Interviewer: Which surface does this nanobody cover on its target, a plasmid stabilization protein from Burkholderiaceae?

The target is MIVRLSDLAIAELEAIADYIARDNPRRVMTFVREIRDKCVSLAEMPFAFPLVPRFERHGVRHRVYGNYQIFYRIVGDPPTQIDVLHVLHGARDYAAVLF

The starting design is QVQLVESGGGLVQAGGSLRLSCAVSGRTLFIHQMGWFRQAPGKEREFVAGILASNGSTYVADSAKGRFTISRDNAKNSVYLQMDSLKPEDTALYYCAASTNIGRPVSVSSSNYQYWGQGTQVTVSS

Folding the sequences together gives this model.
């Protein structure tokens, strides 16, 4: 099963990496590895994390990772792909971003 | 964004060898797969070989297995395709491609690659 990073998710991840690099450039590569590992585990357990409240019809799920949330959707029945839609800071109002 | 520039193509006699290079630049942190594709005139673009960034695992298409080797040099941000025992049917425009998709095995579908080079021509004479 593959994990597809959307263009928006890649831009958000790059912005996070740039923010990390300002204070701790050595942590950028560990951040990239950690995100990759979280994405691999989504493919292994696609239904393990809850649907986003008020957006259940869209099939969007979220997983907490540190101070961030990984928003994703499962493609196919049975599942064939994970689409990572956004990676946002946990305090952000994701309702405006998801739609 | 990500830029890919192929080099190393040319004219070679059957049985010969070529080494293609792909220089990778730009924002590459989330590139997880690299691959080589080729397209002969009048044919669809086809997968040749690919490599995972995470662990260096490779996959080579059956038509090239045992003859072609993909490799990566992280220090030079480059991916290579060593082509040995070349045949006239290897004649094609060879493209380097990169993907932000995560997973195993290497993707063989061109639709899973977001970034493409301009291609380098390989011509194998009989």
């Amino acid at each position: 099963m593959i994990v597809r990073l959307s263009d928006l998710a890649i831009a958000e991840l790059e912005a996070i990496a740039d923010y990390i690099a300002r204070d701790n450039p050595r942590r950028v590569m560990t951040f990239v590895r950690e995100i990759r590992d979280k994405c691999v585990s989504l493919a292994e357990m696609p239904f393990a994390f809850p649907l986003v409240p008020r957006f259940e019809r869209h099939g969007v799920r979220h997983r907490v990772y540190g101070n961030y949330q990984i928003f994703y959707r499962i493609v196919g029945d049975p599942p064939t792909q994970i689409d990572v839609l956004h990676v946002l800071h946990g305090a952000r109002d994701y309702a405006a971003v998801l739609f | 964004q990500v830029q890919l520039v192929e080099s190393g193509g040319g004219l070679v006699q059957a049985g010969g060898s070529l080494r293609l290079s792909c220089a990778v630049s730009g924002r590459t942190l989330f590139i997880h797969q690299m691959g080589w594709f080729r397209q002969a005139p009048g044919k669809e673009r086809e997968f040749v070989a690919g490599i995972l960034a995470s662990n260096g695992s490779t996959y080579v298409a059956d038509s090239a297995k045992g003859r072609f080797t993909i490799s990566r040099d992280n220090a030079k941000n480059s991916v290579y395709l060593q082509m040995d025992s070349l045949k006239p049917e290897d004649t094609a425009l060879y493209y380097c491609a990169a993907s932000t998709n995560i997973g195993r095995p290497v993707s063989v579908s061109s639709s899973n690659y977001q970034y493409w080079g301009q291609g380098t021509q390989v011509t194998v004479s009989s």

Designer: It covers the N-terminal strand and neighbouring helices. Numbering each chain sequentially, the binder's CDR1 lies against target L13, E14, D18, V28 and V32, while CDR1 and CDR2 both meet R36. CDR3 runs along the strand, where binder I102 makes a backbone hydrogen bond with target V3. All structures and binding outcomes here are computed, not measured.

Interviewer: Each trial is compared with the parent, the best design so far. Do T100→L and N101→Q together reduce predicted affinity?

Designer: Yes, sharply. In the parent, T100 rests on target I10 and N101 on target R4. The variant has no reliable modelled pose, and neither mutation can be blamed alone.

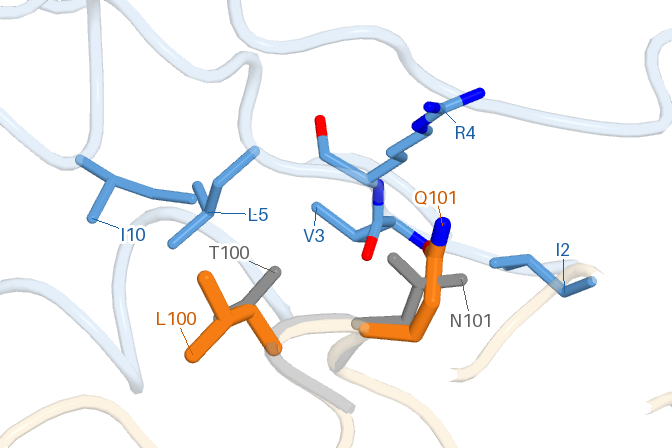
T100→L and N101→Q near target R4 and I10, with old side chains gray, new ones orange and target residues blue. Each close-up shows one of several predicted models, with close polar atoms joined by dashes; a bond that most other predictions lack is treated as absent in the text.

Interviewer: Is predicted binding diminished with N101→V?

Designer: No, it is about the same. Valine trades the contact with target R4 for I2, while binder N112 gains a hydrogen bond to R4. These may balance out. The parent stays.

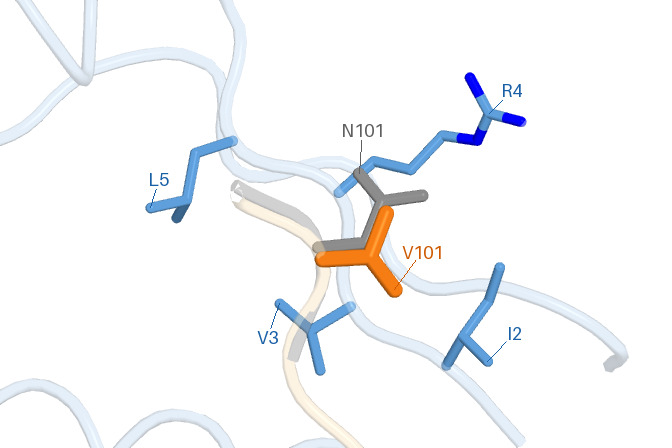
N101→V beside target I2 and R4.

Interviewer: True or false: L29→F with F30→N is expected to outperform the parent.

Designer: False, it falls far behind. The parent's L29 sits on target V28 and V32, and F30 on L13, E14 and V32. No dependable pose emerges for the variant. Both mutations disturb a largely hydrophobic patch, which may be the reason.

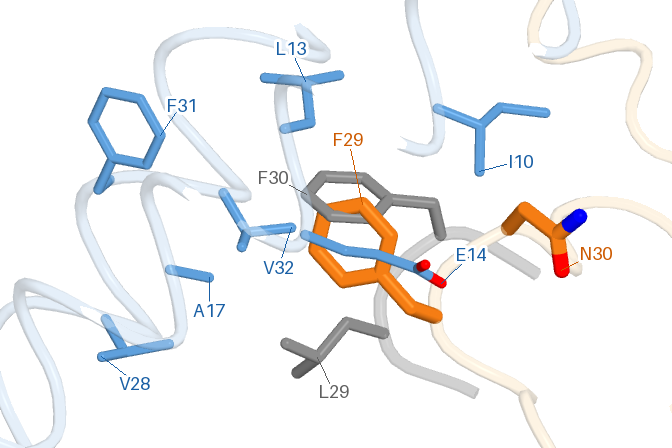
L29→F and F30→N near target L13, E14, V28 and V32.

Interviewer: What does G103→Y do to predicted binding strength?

Designer: It decreases greatly. Glycine only grazes target M1, whereas tyrosine lies against I2, and binder I102 adds packing on V3. Those gains don't explain the drop; perhaps the ring is too bulky here.

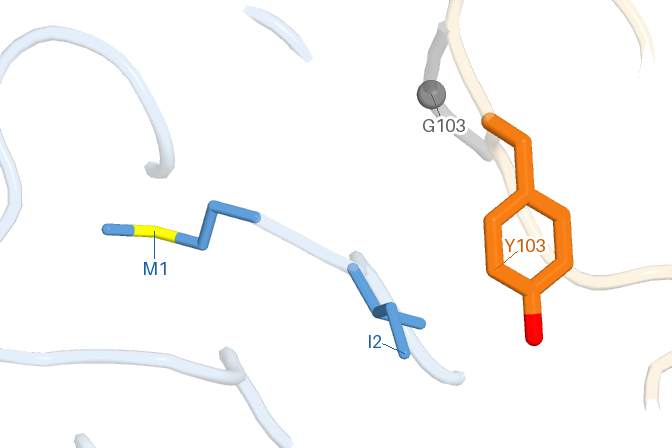
G103→Y beside target M1 and I2.

Interviewer: Do H32→N and N101→D lower the computed affinity?

Designer: No, they raise it, and both enter the parent. N32 keeps histidine's contact with target R36 and adds a hydrogen bond, while the negative D101 adds a salt bridge to target R4. Binder N112 also hydrogen-bonds to R4, and the I31 backbone to R36. Better polar pairing with these arginines may help, but the credit can't be divided.

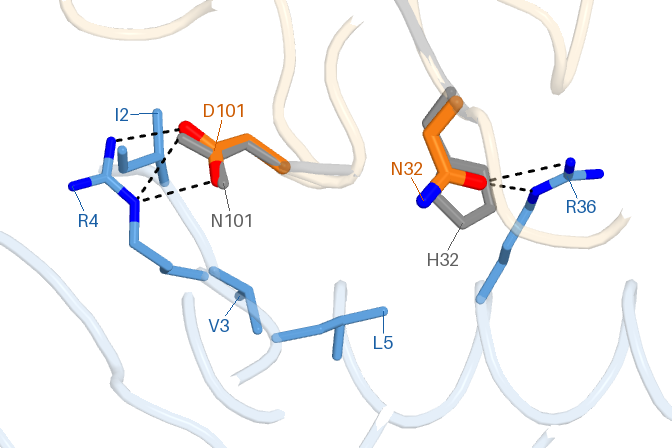
H32→N and N101→D with target R4 and R36.

Interviewer: Is modelled binding weakened by I31→Y plus D101→Q?

Designer: Yes, severely. The parent has I31's backbone bond to target R36 and D101's salt bridge to target R4; the variant cannot be placed with confidence. Glutamine at 101 again features in a losing pair, which is suggestive but doesn't isolate it.

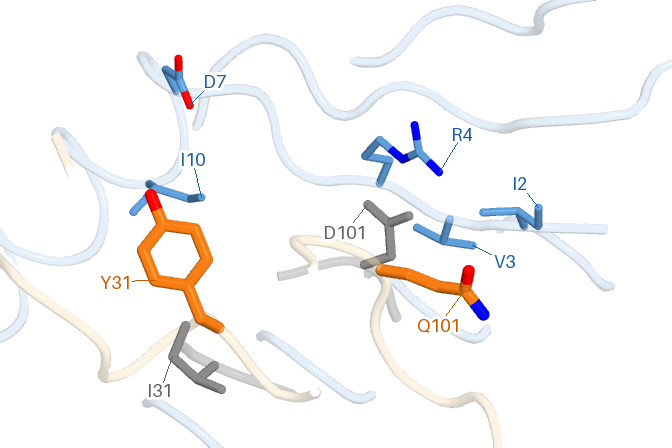
I31→Y and D101→Q, with target R4, D7 and I10.

Interviewer: True or false: G103→S beats the parent in predicted binding.

Designer: True, and it is carried forward. Serine reaches target I2, where glycine only brushed M1. Binder S54 regains contact with target R36, although the I31 and N112 hydrogen bonds disappear. I infer that a small side chain can meet I2 without crowding the site.

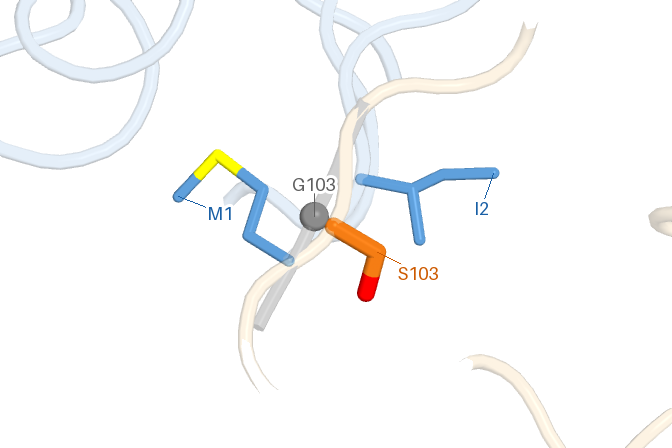
G103→S next to target M1 and I2.

Interviewer: How do S54→D and S103→L affect expected binding strength?

Designer: It decreases. Position 54 still touches target R36, with no salt bridge despite its new charge, and 103 still touches I2. Binder L29 loses a contact the parent has with target M29, and D101 stops packing against R4. Leucine may be too large, but either mutation could be responsible.

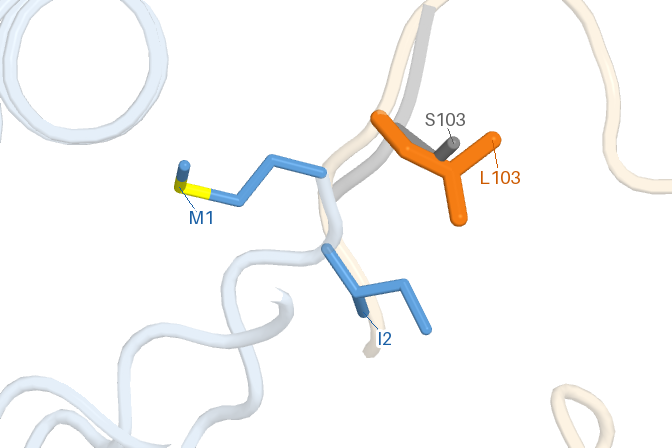
S103→L near target M1 and I2.

Interviewer: Does D101→K reduce predicted affinity?

Designer: No, it leaves it roughly as is, so D101 stays. Lysine gives up the salt bridge but lies along target I2 and R4, perhaps compensating through its long carbon chain. Since reversing the charge is tolerated, that bridge seems dispensable.

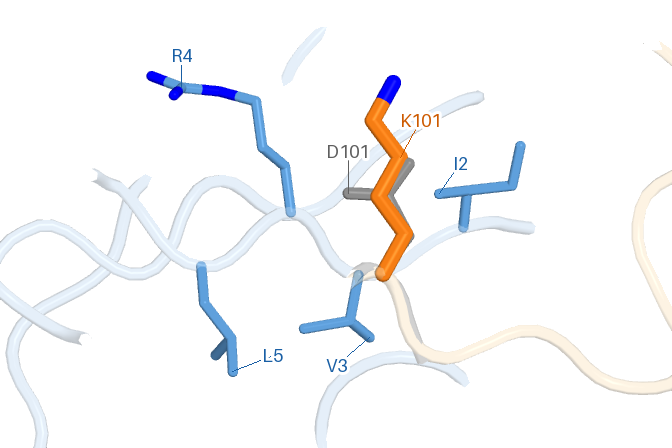
D101→K alongside target I2 and R4.

Interviewer: Is computed binding diminished by L29→F alone?

Designer: Yes, greatly. Phenylalanine keeps leucine's contacts with target V28, M29 and V32 and adds A17, so the contacts don't explain it. The rigid ring may fit this shallow-looking set of contacts less comfortably than leucine does.

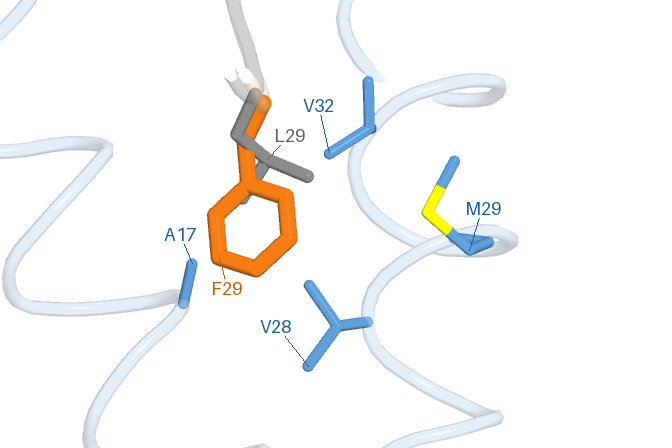
L29→F among target A17, V28, M29 and V32.

Interviewer: True or false: D101→E is predicted to outperform the parent.

Designer: False, it underperforms by a wide margin. Glutamate retains the salt bridge to target R4 and adds contact with I2, while binder L29 loses target M29. The cause is unclear. Length alone can't be it, because lysine is tolerated.

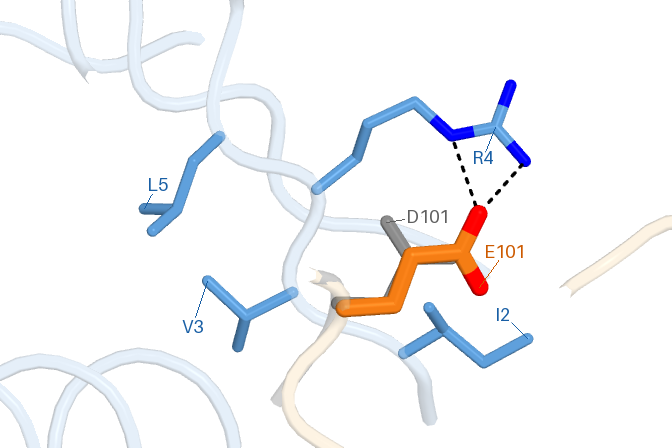
D101→E beside target I2 and R4.

Interviewer: What is the impact of S103→N on modelled binding strength?

Designer: It decreases. Asparagine touches target I2 as serine does. Binder N112 recovers its hydrogen bond to R4, but S54 leaves R36. As with tyrosine, the result suggests that this position has little room beyond serine.

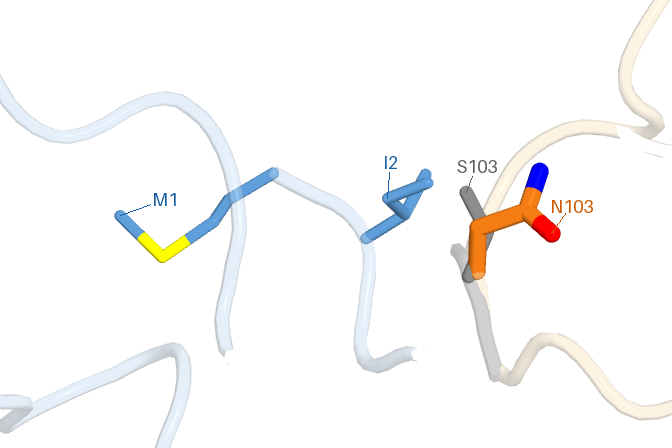
S103→N beside target M1 and I2.

Interviewer: Do A53→T and D101→V reduce the expected affinity?

Designer: No, they raise it, and this becomes the parent. Position 53 only skims target R36, before and after. Valine exchanges the R4 salt bridge for hydrophobic contact with target I2, and binder N112 hydrogen-bonds to R4. That is a plausible division of labour, but valine merely tied with asparagine earlier, so neither mutation gets sole credit.

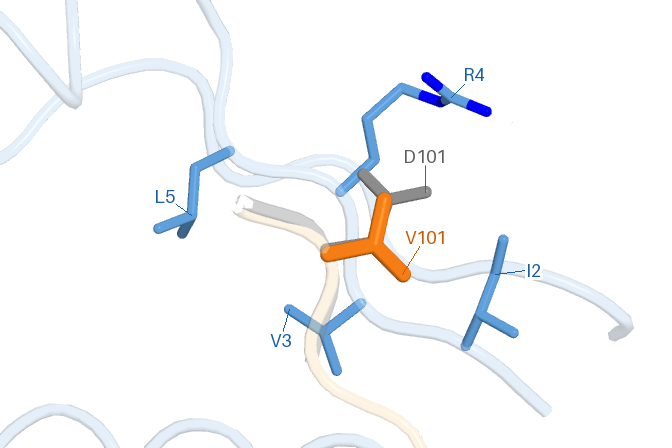
D101→V with target I2 and R4.

Interviewer: Is predicted binding diminished with I31→V and T100→I?

Designer: Yes, by a lot. Position 31 remains at the fringe of target R36, position 100 stays on target I10, and binder F30 gains contact with I10. None of that accounts for the loss. Both losing pairs that alter T100 remove its hydroxyl, though neither tests that alone.

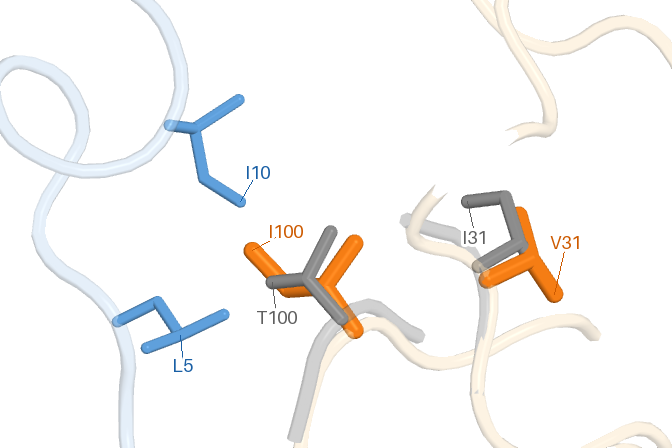
I31→V and T100→I, with target L5 and I10.

Interviewer: True or false: M34→L with N112→D would outperform the parent in the predictions.

Designer: False, the two about tie, and the parent stays. Position 34 has no lasting target contact with either residue. D112 turns the hydrogen bond to target R4 into a salt bridge, yet the pair brings no evident gain.

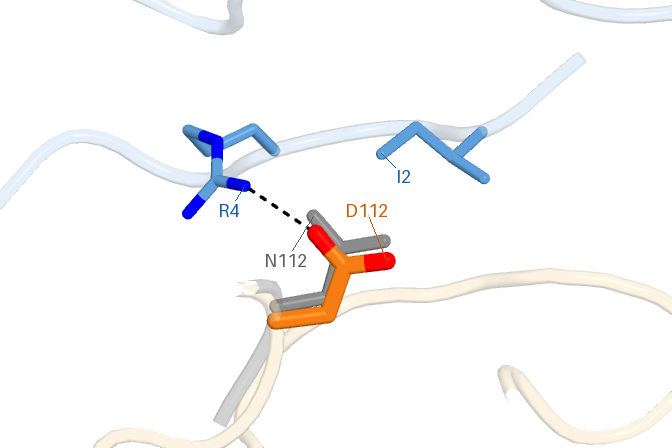
N112→D near target I2 and R4.

Interviewer: How do I31→T and S103→G change computed binding strength?

Designer: It drops steeply. Position 31 still hardly reaches target R36, and glycine gives up serine's contact with I2. Binder S54 loses R36 and N112 its bond to R4, although R27 gains a hydrogen bond to the E14 backbone and I102 a contact with L5. Serine's earlier advantage over glycine fits this result, but I31→T may contribute.

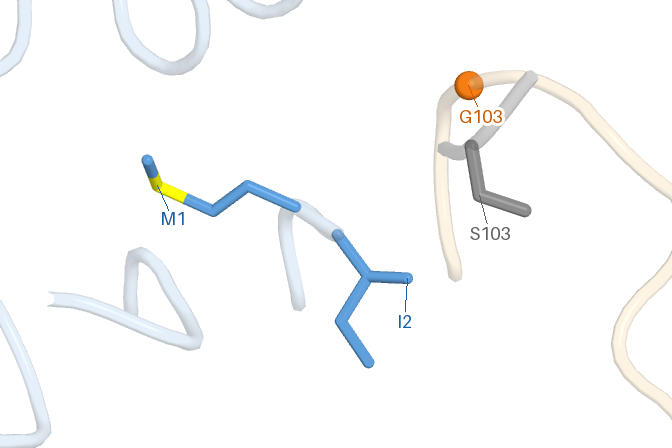
S103→G by target M1 and I2.

Interviewer: Which design comes out best overall?

Designer: The one carrying H32→N, A53→T, N101→V and G103→S. It is predicted to bind far better than the start, with a confidently modelled interface.

Its sequence is QVQLVESGGGLVQAGGSLRLSCAVSGRTLFINQMGWFRQAPGKEREFVAGILTSNGSTYVADSAKGRFTISRDNAKNSVYLQMDSLKPEDTALYYCAASTVISRPVSVSSSNYQYWGQGTQVTVSS

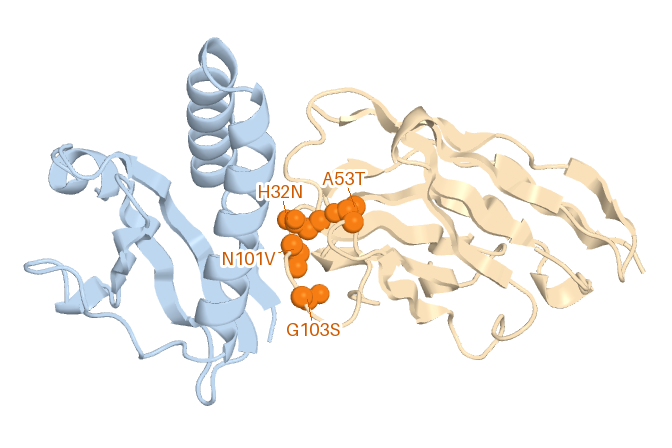
The final complex, with the target pale blue, the binder pale orange and side chains that differ from the start as orange spheres.

Interviewer: So what does this target want from a binder?

Designer: On the helices, the predictions favor leucine at binder 29 against target V28, M29 and V32, with F30 beside it on L13, E14, F31 and V32. Binder R27 pairs with the acidic E14 and D18, though it is never varied. Target R36 is met by the small polar N32 and S54.

Along the strand, the best design keeps the unvaried I102, backbone-bonded to target V3 and resting on R36 and C39. The predictions favor serine at 103 against target I2. Position 101 accepts valine, aspartate, asparagine or lysine in the backgrounds tried, and either asparagine or aspartate at 112 can engage target R4.

They disfavor phenylalanine at 29, glutamate at 101, and tyrosine or asparagine at 103. Replacing I31 or T100, or putting glutamine at 101, also looks risky, though that evidence comes only from paired mutations. Overall, the predictions favor well-fitting side chains over extra bulk or salt bridges for their own sake.